Scientist: A loop tryptophan anchors this site on L-rhamnose 1-epimerase. The target sequence is: MQRMAFMIRLKPEKIPEYKDLHANAWPGILKQISACNIRNYTIFLRQPENLLVGVYEYHGDDHDADMARMGEDPETRKWWALTDPCQMPLESAGPGEWWSPLEEVFHHD

The starting antibody Fv is: VH: EVQLVQSGAEVKKPGSSVKVSCKASGYISPVDFAHWVRQAPGQGLEWIGEINPLLGTTKYNQKFKDRATLTVDKSTSTAYMELSSLRSEDTAVYYCARIFVLMIFGNVHVWGQGTLVTVSS VL: DIQMTQSPSSVSASVGDRVTITCKASQSVGNYYAWYQQKPGKSPKLLIYKAYNVQSGVPSRFSDSGSGTDFTLTISSLQPEDFATYFCQQLYSAPVTFGGGTKVEIK

Backbone model:
Amino acid sequence: MQRMAFMIRLKPEKIPEYKDLHANAWPGILKQISACNIRNYTIFLRQPENLLVGVYEYHGDDHDADMARMGEDPETRKWWALTDPCQMPLESAGPGEWWSPLEEVFHHD
Amino acid sequence: EVQLVQSGAEVKKPGSSVKVSCKASGYISPVDFAHWVRQAPGQGLEWIGEINPLLGTTKYNQKFKDRATLTVDKSTSTAYMELSSLRSEDTAVYYCARIFVLMIFGNVHVWGQGTLVTVSS
Amino acid sequence: DIQMTQSPSSVSASVGDRVTITCKASQSVGNYYAWYQQKPGKSPKLLIYKAYNVQSGVPSRFSDSGSGTDFTLTISSLQPEDFATYFCQQLYSAPVTFGGGTKVEIK
Repeated sequence: MQRMAFMIRLKPEKIPEYKDLHANAWPGILKQISACNIRNYTIFLRQPENLLVGVYEYHGDDHDADMARMGEDPETRKWWALTDPCQMPLESAGPGEWWSPLEEVFHHD
Repeated sequence: EVQLVQSGAEVKKPGSSVKVSCKASGYISPVDFAHWVRQAPGQGLEWIGEINPLLGTTKYNQKFKDRATLTVDKSTSTAYMELSSLRSEDTAVYYCARIFVLMIFGNVHVWGQGTLVTVSS
Repeated sequence: DIQMTQSPSSVSASVGDRVTITCKASQSVGNYYAWYQQKPGKSPKLLIYKAYNVQSGVPSRFSDSGSGTDFTLTISSLQPEDFATYFCQQLYSAPVTFGGGTKVEIK
């Protein structure tokens, strides 16, 4: 099992839309997340900085393969087409970086 | 599985331009950046720039900023790199790549096969 | 620009040898670095991307250590398919920059 955490900014004018999308997440999206061995997926929002923090546990054997499989799902692609325009990379994000990874520095069960 | 297929080799004269295409044959995330990298014969790798298909934003290595133009045709899933005012030093293999962007919602770690551009008089 | 200084430039080694490749960044890149393998006439192939904990189906004999400015790729027991050129890459800031490469040769 591998713990993952990522951070990105949310466009201020898109905050209501982003919250509404996730309050009414599509059942097919939820099934796809579970099928790709992701558990305890939570997204937090910090205002006024408008920072999103996504945290999840990966319980599979091949994270890259599962993420590639998720990306092949037509419903997931439609979902990302709605959520991705709401986001913007951090000012500190490097080349090609959308969500920025966070380093795990402490864990207790 | 995503594959990136680039256009064929080109022979160009100094002062001309070249436009290399890179077509994706599979799903690419809307936020997956297209990167362009070149490798002169017997040399290391040199980053030219990147384009974000969703935002339409570009970043260029300052070395190429005045000569390189990156574009994307979303309808054909094809990225393009145009390099103008060619010099003999621009002789290289030009690669497109989808360098790792998103860990949460799919990722693509794929390089195209490369396009040899030879600039000679 | 962040310079990536890679050493050695080449290594002559036999199957079964341990090979260590070092990369030094001119300023801290944290974990925003990657290792690539390139065989003659082929495009680079990602081995490790430290910040995302990616090892793209890479054999367990490949390992990485370090952070910040000093990074090491280790091949614990060299195999015939490992004779190639290896590059480090930083992705901390634009422009993306690469090490000069390390050619791992038989003998």

How do they meet?

Colleague: That tryptophan, Trp98, touches all three heavy-chain CDR loops. HC and LC mark the antibody's heavy and light chains, each numbered sequentially, and unmarked residues are the target's. All structures and binding effects here come from computed models, not measurements. Each design is compared with the reference, the best so far.

Scientist: What does HC P30T/LC Y52N do?

Colleague: It is predicted to weaken binding greatly. At the start, HC Pro30 grazes Asp84, while LC Tyr52 lies against Phe6 and Pro101 and hydrogen-bonds to Glu97 and the Trp99 backbone. The variant has no reliable pose, so neither substitution can be singled out.

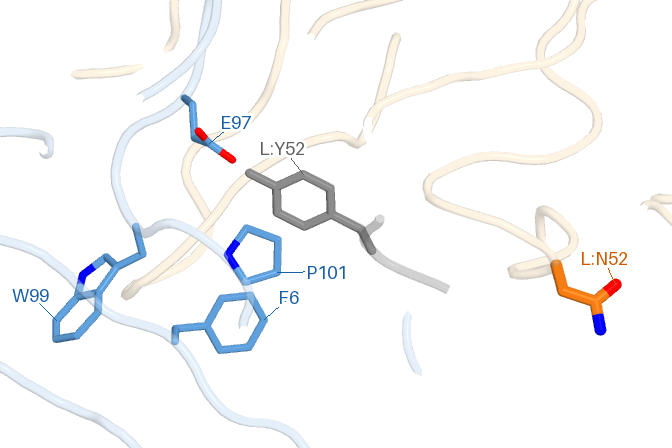
LC Y52N overlaid on the earlier pose near Phe6, Glu97, Trp99 and Pro101, with the old side chain gray, the new orange and the target blue. These views use one predicted model apiece and draw its polar contacts as dashes; the discussion ignores those that don't recur across predictions.

Scientist: And HC Y27F/F100R?

Colleague: Computed binding goes down sharply. HC Tyr27 rests on Arg77 and Trp80, and HC Phe100 skims Gly96. The pair removes a hydroxyl and adds a charge, but without a dependable pose the cause stays open.

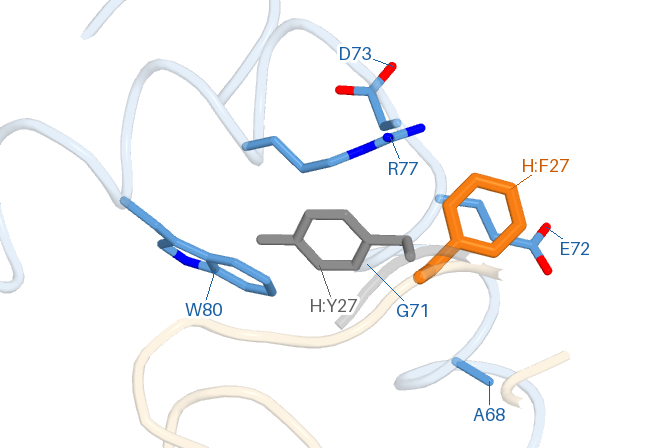
HC Y27F overlaid on the earlier pose near Glu72, Arg77 and Trp80.

Scientist: What about HC F33Q/LC Y32M?

Colleague: It is predicted to destabilize the complex severely. HC Phe33 covers Gly96, while LC Tyr32 hydrogen-bonds to Glu97 and touches Pro101. Losing both rings may leave that loop unsupported, though the variant cannot be placed reliably.

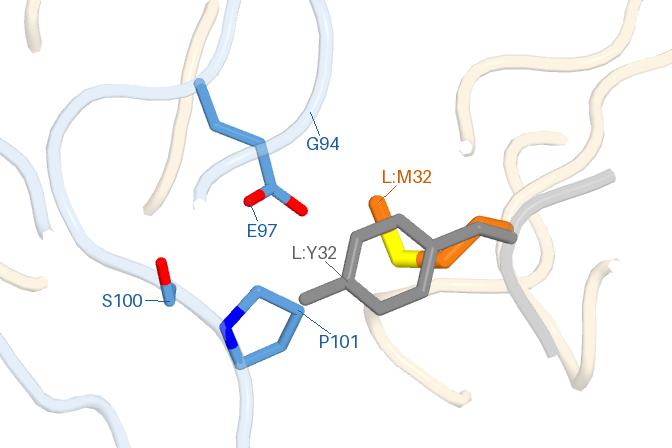
LC Y32M beside Glu97 and Pro101.

Scientist: How does LC Y92Q fare?

Colleague: It is predicted to be neutral. Either side chain in CDR-L3 only brushes Gly94 and Pro95, and contacts gained and lost elsewhere may offset each other.

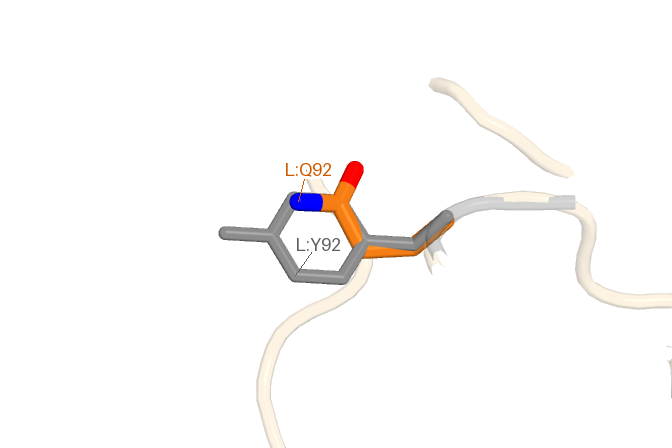
LC Y92Q, with no target residue near enough to draw.

Scientist: And HC S29T?

Colleague: Computed binding holds about level. This CDR-H1 position trades a faint touch on Asp84 for packing against Trp80, while HC Met103 loses its backbone hydrogen bond to Tyr56. The start remains the reference.

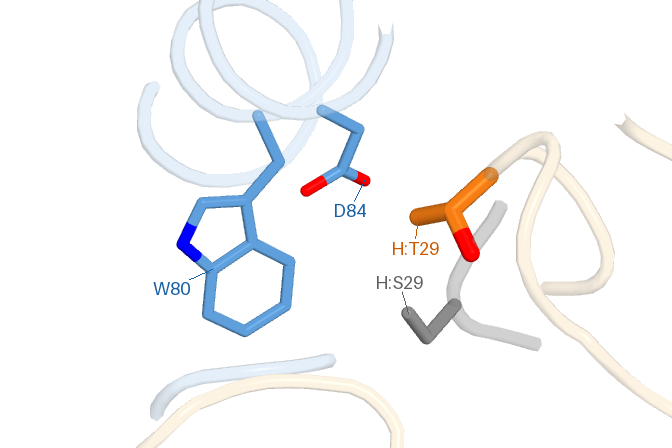
HC S29T beside Trp80 and Asp84.

Scientist: What happens with HC M103G/LC Q55R?

Colleague: It is predicted to strengthen binding and becomes the reference. In CDR-H3, glycine gives up methionine's contacts with Phe6 and Tyr56, while HC Leu102 gains Met67 and HC Ile104 gains Gly54. LC Arg55 makes a backbone hydrogen bond to Asp64, which glutamine hardly reaches. Glycine may let its neighbors settle, but either substitution could be responsible.

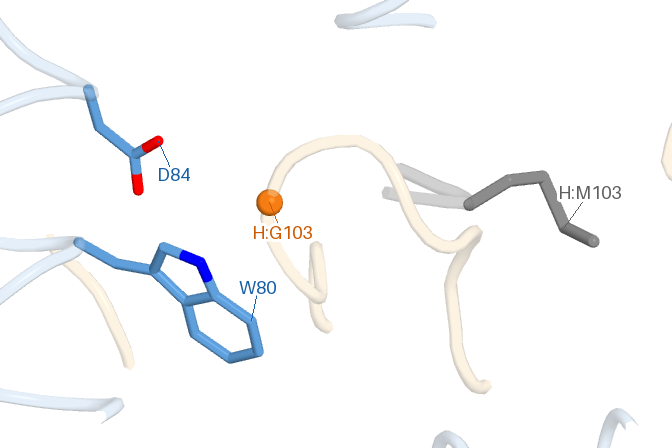
HC M103G near Trp80 and Asp84, with the old binder overlaid on the new pose.

Scientist: And HC F105V?

Colleague: That is predicted to diminish binding. The phenylalanine sits among Ile38, Tyr41, Tyr56, Met67, Met70 and Trp80. Valine keeps only Tyr56 and Met67, probably underfilling this hydrophobic pocket.

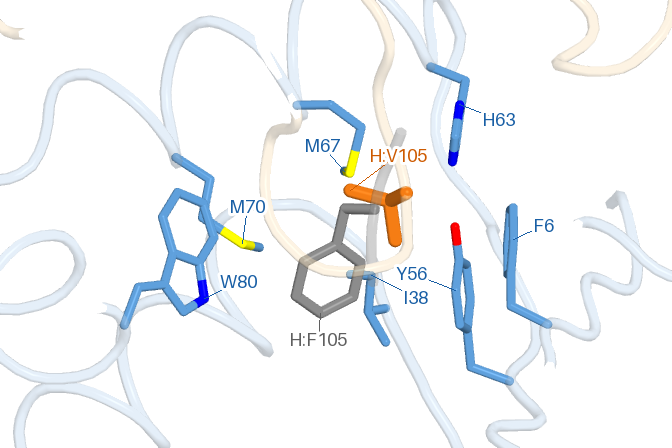
HC F105V among Ile38, Tyr56, Met67, Met70 and Trp80.

Scientist: What does LC S93M do?

Colleague: Predicted binding is essentially unchanged. Methionine, like serine, only grazes Pro95, so its extra length seems to go unused.

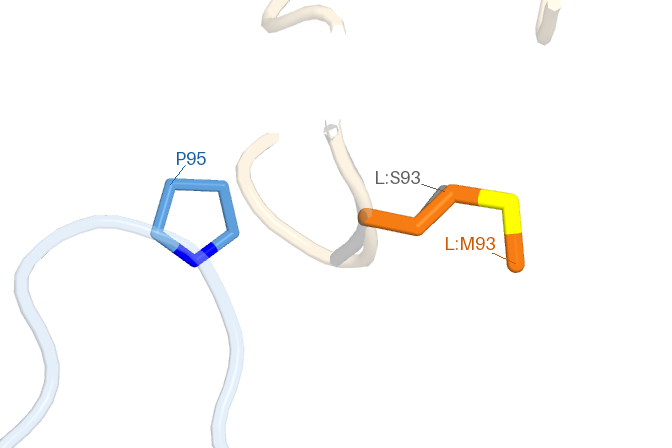
LC S93M beside Pro95.

Scientist: How about HC G103L/LC A94Y?

Colleague: Computed binding goes down. Leucine packs against Tyr41 and Trp99, and tyrosine against Gly94 and Pro95, where the small residues made only glancing contact. The added packing does not explain the loss, though the bulk might strain either loop.

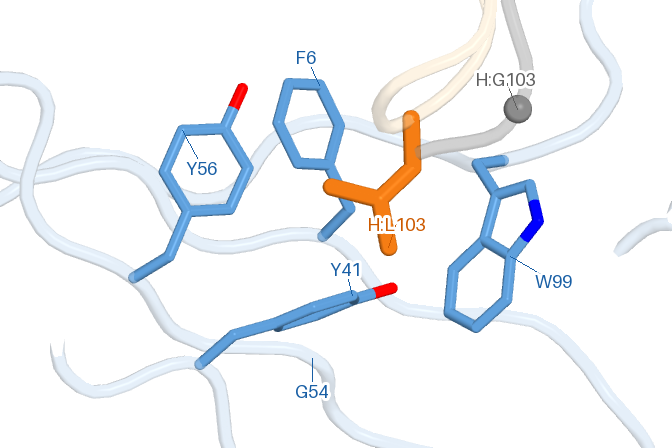
HC G103L near Tyr41, Tyr56 and Trp99, with the old binder overlaid on the new pose.

Scientist: And LC Y52D/V54L?

Colleague: The pair is predicted to boost binding greatly, and both carry forward into the reference. LC Asp52 keeps none of tyrosine's steady contacts, and LC Leu54, like valine, merely skims Asp64. However, LC Lys50 gains a salt bridge to Glu97, HC Tyr27 reaches Gly71 and HC Pro30 reaches Ala81, although LC Arg55 loses its backbone hydrogen bond. The benefit may therefore be indirect, and neither substitution earns it alone.

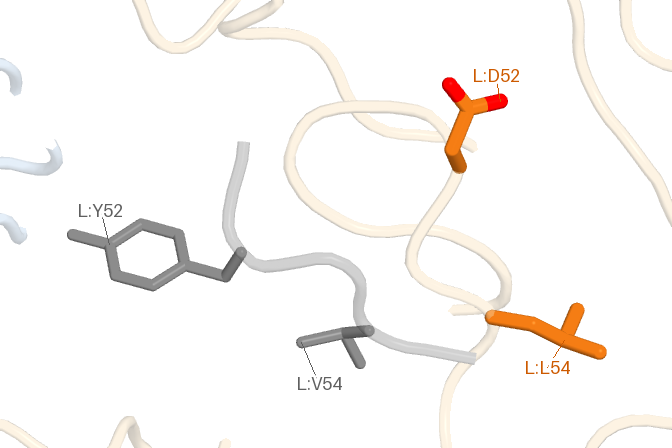
LC Y52D/V54L, with the old binder overlaid on the new pose and no target residue near enough to draw.

Scientist: What about LC V96L?

Colleague: It is predicted to be strongly deleterious. Both side chains meet Pro95, but with leucine, HC His35 and HC Glu50 lose their packing on that proline. One extra carbon may crowd a spot the chains share.

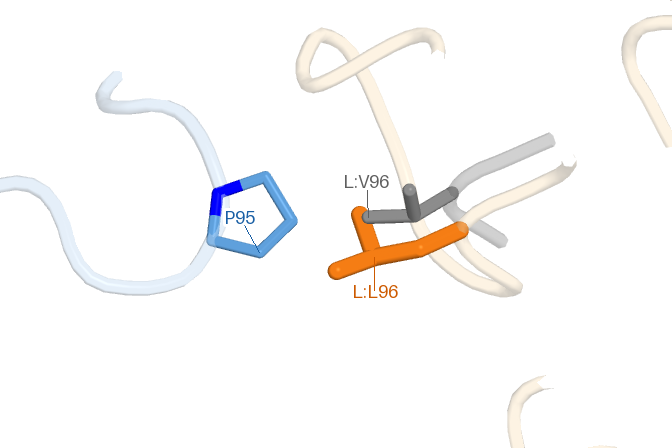
LC V96L beside Pro95.

Scientist: And HC E50D/I104L?

Colleague: Computed binding falls steeply. In CDR-H2, the shorter aspartate loses glutamate's hydrogen bond to the Gly96 backbone and its packing on Pro95. Leucine keeps isoleucine's aromatic partners but exchanges Gly54 for Tyr56. Lost reach and altered branching are both plausible causes.

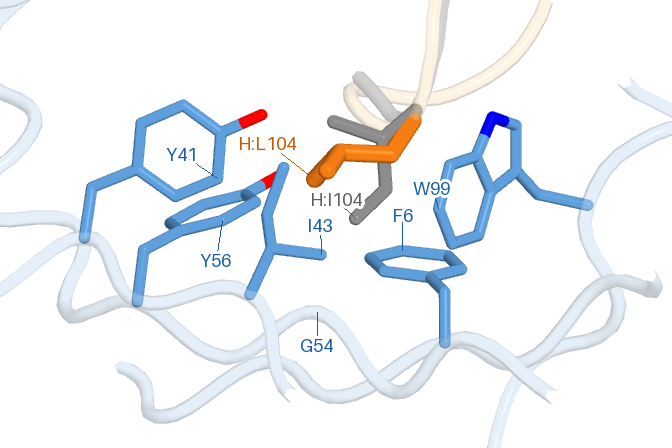
HC I104L among Phe6, Tyr41, Gly54, Tyr56 and Trp99.

Scientist: How does LC K50R fare?

Colleague: It is predicted to destabilize the complex markedly. Arginine keeps the Glu97 salt bridge and adds Pro101, but HC Phe33 loses Glu97 and HC Tyr27 loses Gly71. The broader charged group may disturb the surrounding fit.

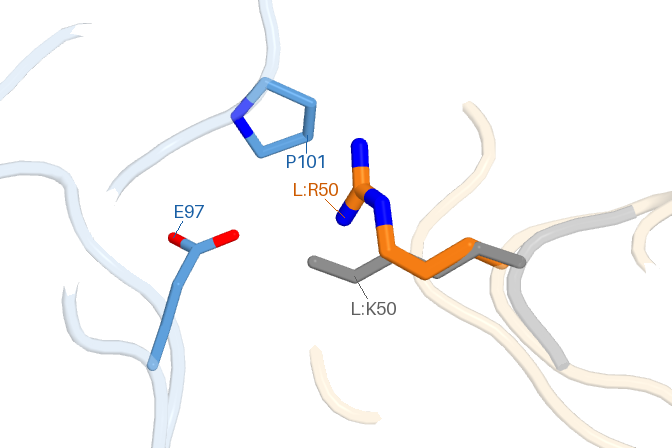
LC K50R beside Glu97 and Pro101.

Scientist: And HC V31N?

Colleague: Computed binding goes up, making this the reference. Valine in CDR-H1 packs against Asp84 and Trp98. Asparagine keeps Trp98 and hydrogen-bonds to Asp84, so an amide probably suits that carboxylate better than a hydrocarbon does. Nearby, HC Tyr27 gains Glu72 and HC Pro30 gains Arg77.

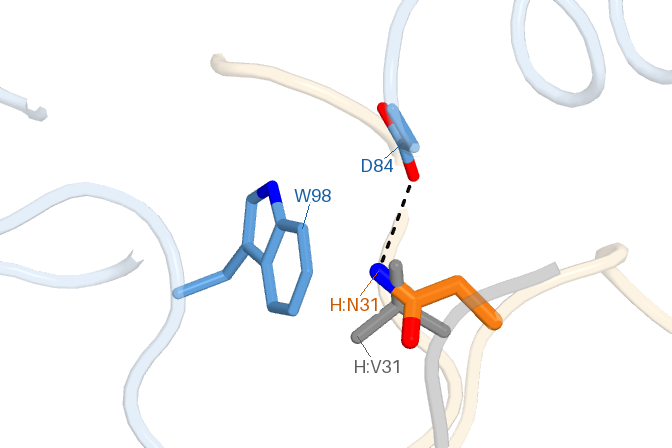
HC V31N beside Asp84 and Trp98.

Scientist: What does HC V101P/LC Y32R do?

Colleague: It is predicted to weaken binding substantially. Proline loses valine's contact with Trp98, while arginine replaces tyrosine's hydrogen bond and packing at Glu97 with a salt bridge. The pose shifts, and HC Pro30 leaves Arg77 and Trp80. Proline may reshape CDR-H3, but the lost ring could also matter.

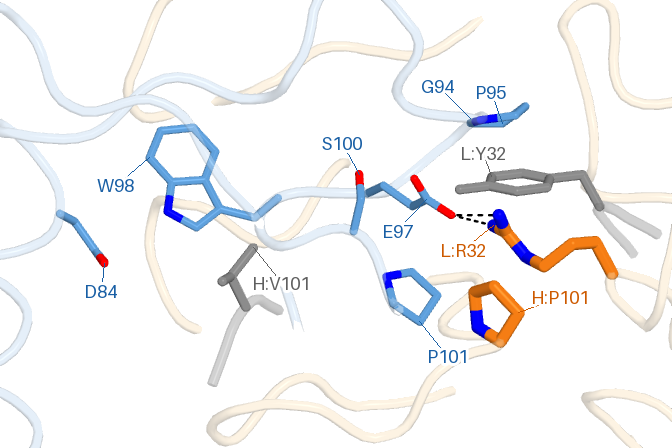
HC V101P/LC Y32R near Glu97, Trp98 and Pro101.

Scientist: And HC L54F/LC R55S?

Colleague: A large drop in binding is predicted. Phenylalanine keeps leucine's partners, Asp84, Pro85 and Trp98, while serine loses the salt bridge that LC Arg55 makes with Asp64 in the current reference. That charge pair is a reasonable suspect, though the ring may also fit poorly.

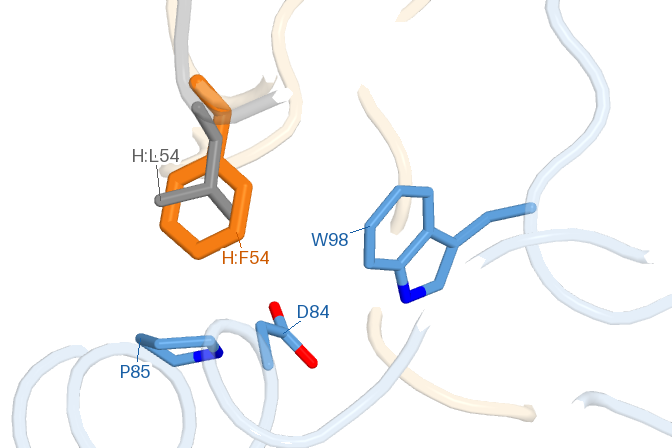
HC L54F beside Asp84, Pro85 and Trp98.

Scientist: What about HC I104Y?

Colleague: It is predicted to diminish binding greatly. Tyrosine retains Phe6, Tyr41 and Trp99 and adds a hydrogen bond to Tyr41, but swaps Gly54 for Tyr56, as leucine does. Isoleucine's shape seems to matter more than the added bond.

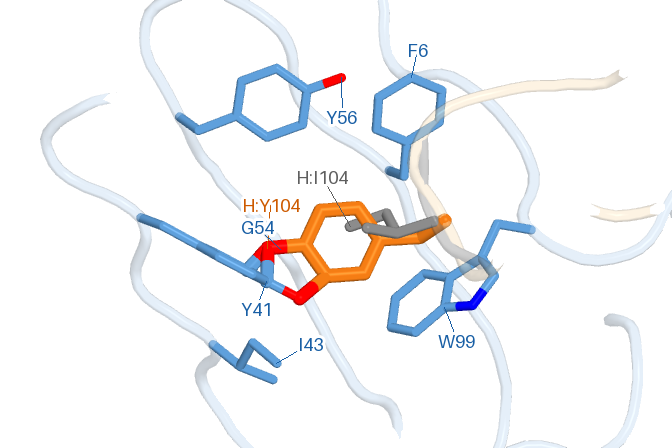
HC I104Y among Phe6, Tyr41, Gly54, Tyr56 and Trp99.

Scientist: And HC N31A/L102W?

Colleague: Computed binding drops heavily. Alanine loses the hydrogen bond to Asp84. Tryptophan keeps leucine's Met67 and Trp80 contacts and adds Ala68 and Gly71, yet CDR-H1 loses packing on Glu72, Arg77 and Trp80. The missing bond, the added bulk or both could be responsible.

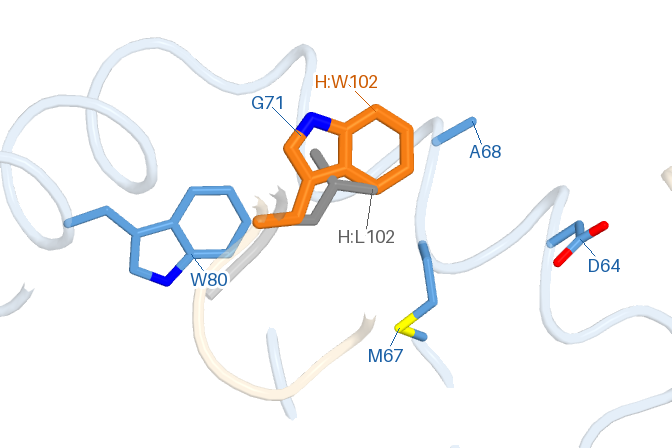
HC L102W near Met67, Ala68, Gly71 and Trp80.

Scientist: Which design comes out best overall?

Colleague: The one carrying HC V31N/M103G and LC Y52D/V54L/Q55R, predicted to bind far more strongly than the start, with a confidently modelled interface. Its sequence is: VH: EVQLVQSGAEVKKPGSSVKVSCKASGYISPNDFAHWVRQAPGQGLEWIGEINPLLGTTKYNQKFKDRATLTVDKSTSTAYMELSSLRSEDTAVYYCARIFVLGIFGNVHVWGQGTLVTVSS VL: DIQMTQSPSSVSASVGDRVTITCKASQSVGNYYAWYQQKPGKSPKLLIYKADNLRSGVPSRFSDSGSGTDFTLTISSLQPEDFATYFCQQLYSAPVTFGGGTKVEIK

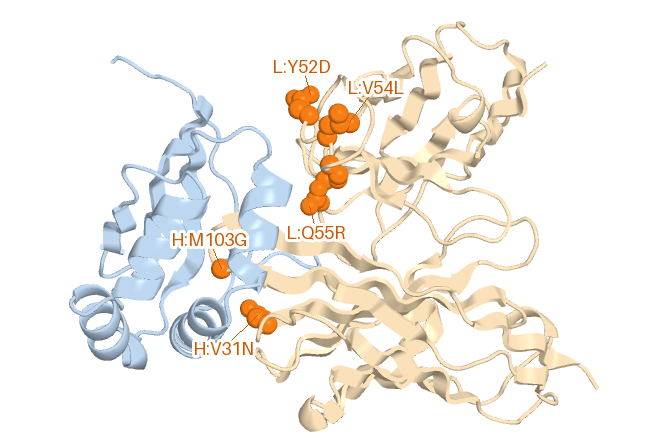
The whole final complex, with the target pale blue, the binder pale orange and side chains that differ from the start as orange spheres.

Scientist: So what does this target want from a binder?

Colleague: The predictions favor closely fitted hydrophobic side chains in CDR-H3: HC Ile104 against Phe6, Tyr41, Gly54 and Trp99, and the ring of HC Phe105 among Ile38, Tyr56, Met67 and Met70. They also favor a small hydrogen-bond donor, HC Asn31, at Asp84, compact LC Val96 at Pro95, and lysine over arginine at LC position 50, facing Glu97.

Evidence from paired substitutions is less certain. It supports flexible HC Gly103, aliphatic HC Leu54 and HC Val101 around Trp98, HC Glu50 reaching the Gly96 backbone, LC Tyr32 at Glu97, LC Arg55 at Asp64, and LC Asp52 together with LC Leu54.

The predictions argue against shrinking HC Phe105, enlarging HC Ile104 or LC Val96, and assuming that a similar side chain or an extra contact will preserve the fit.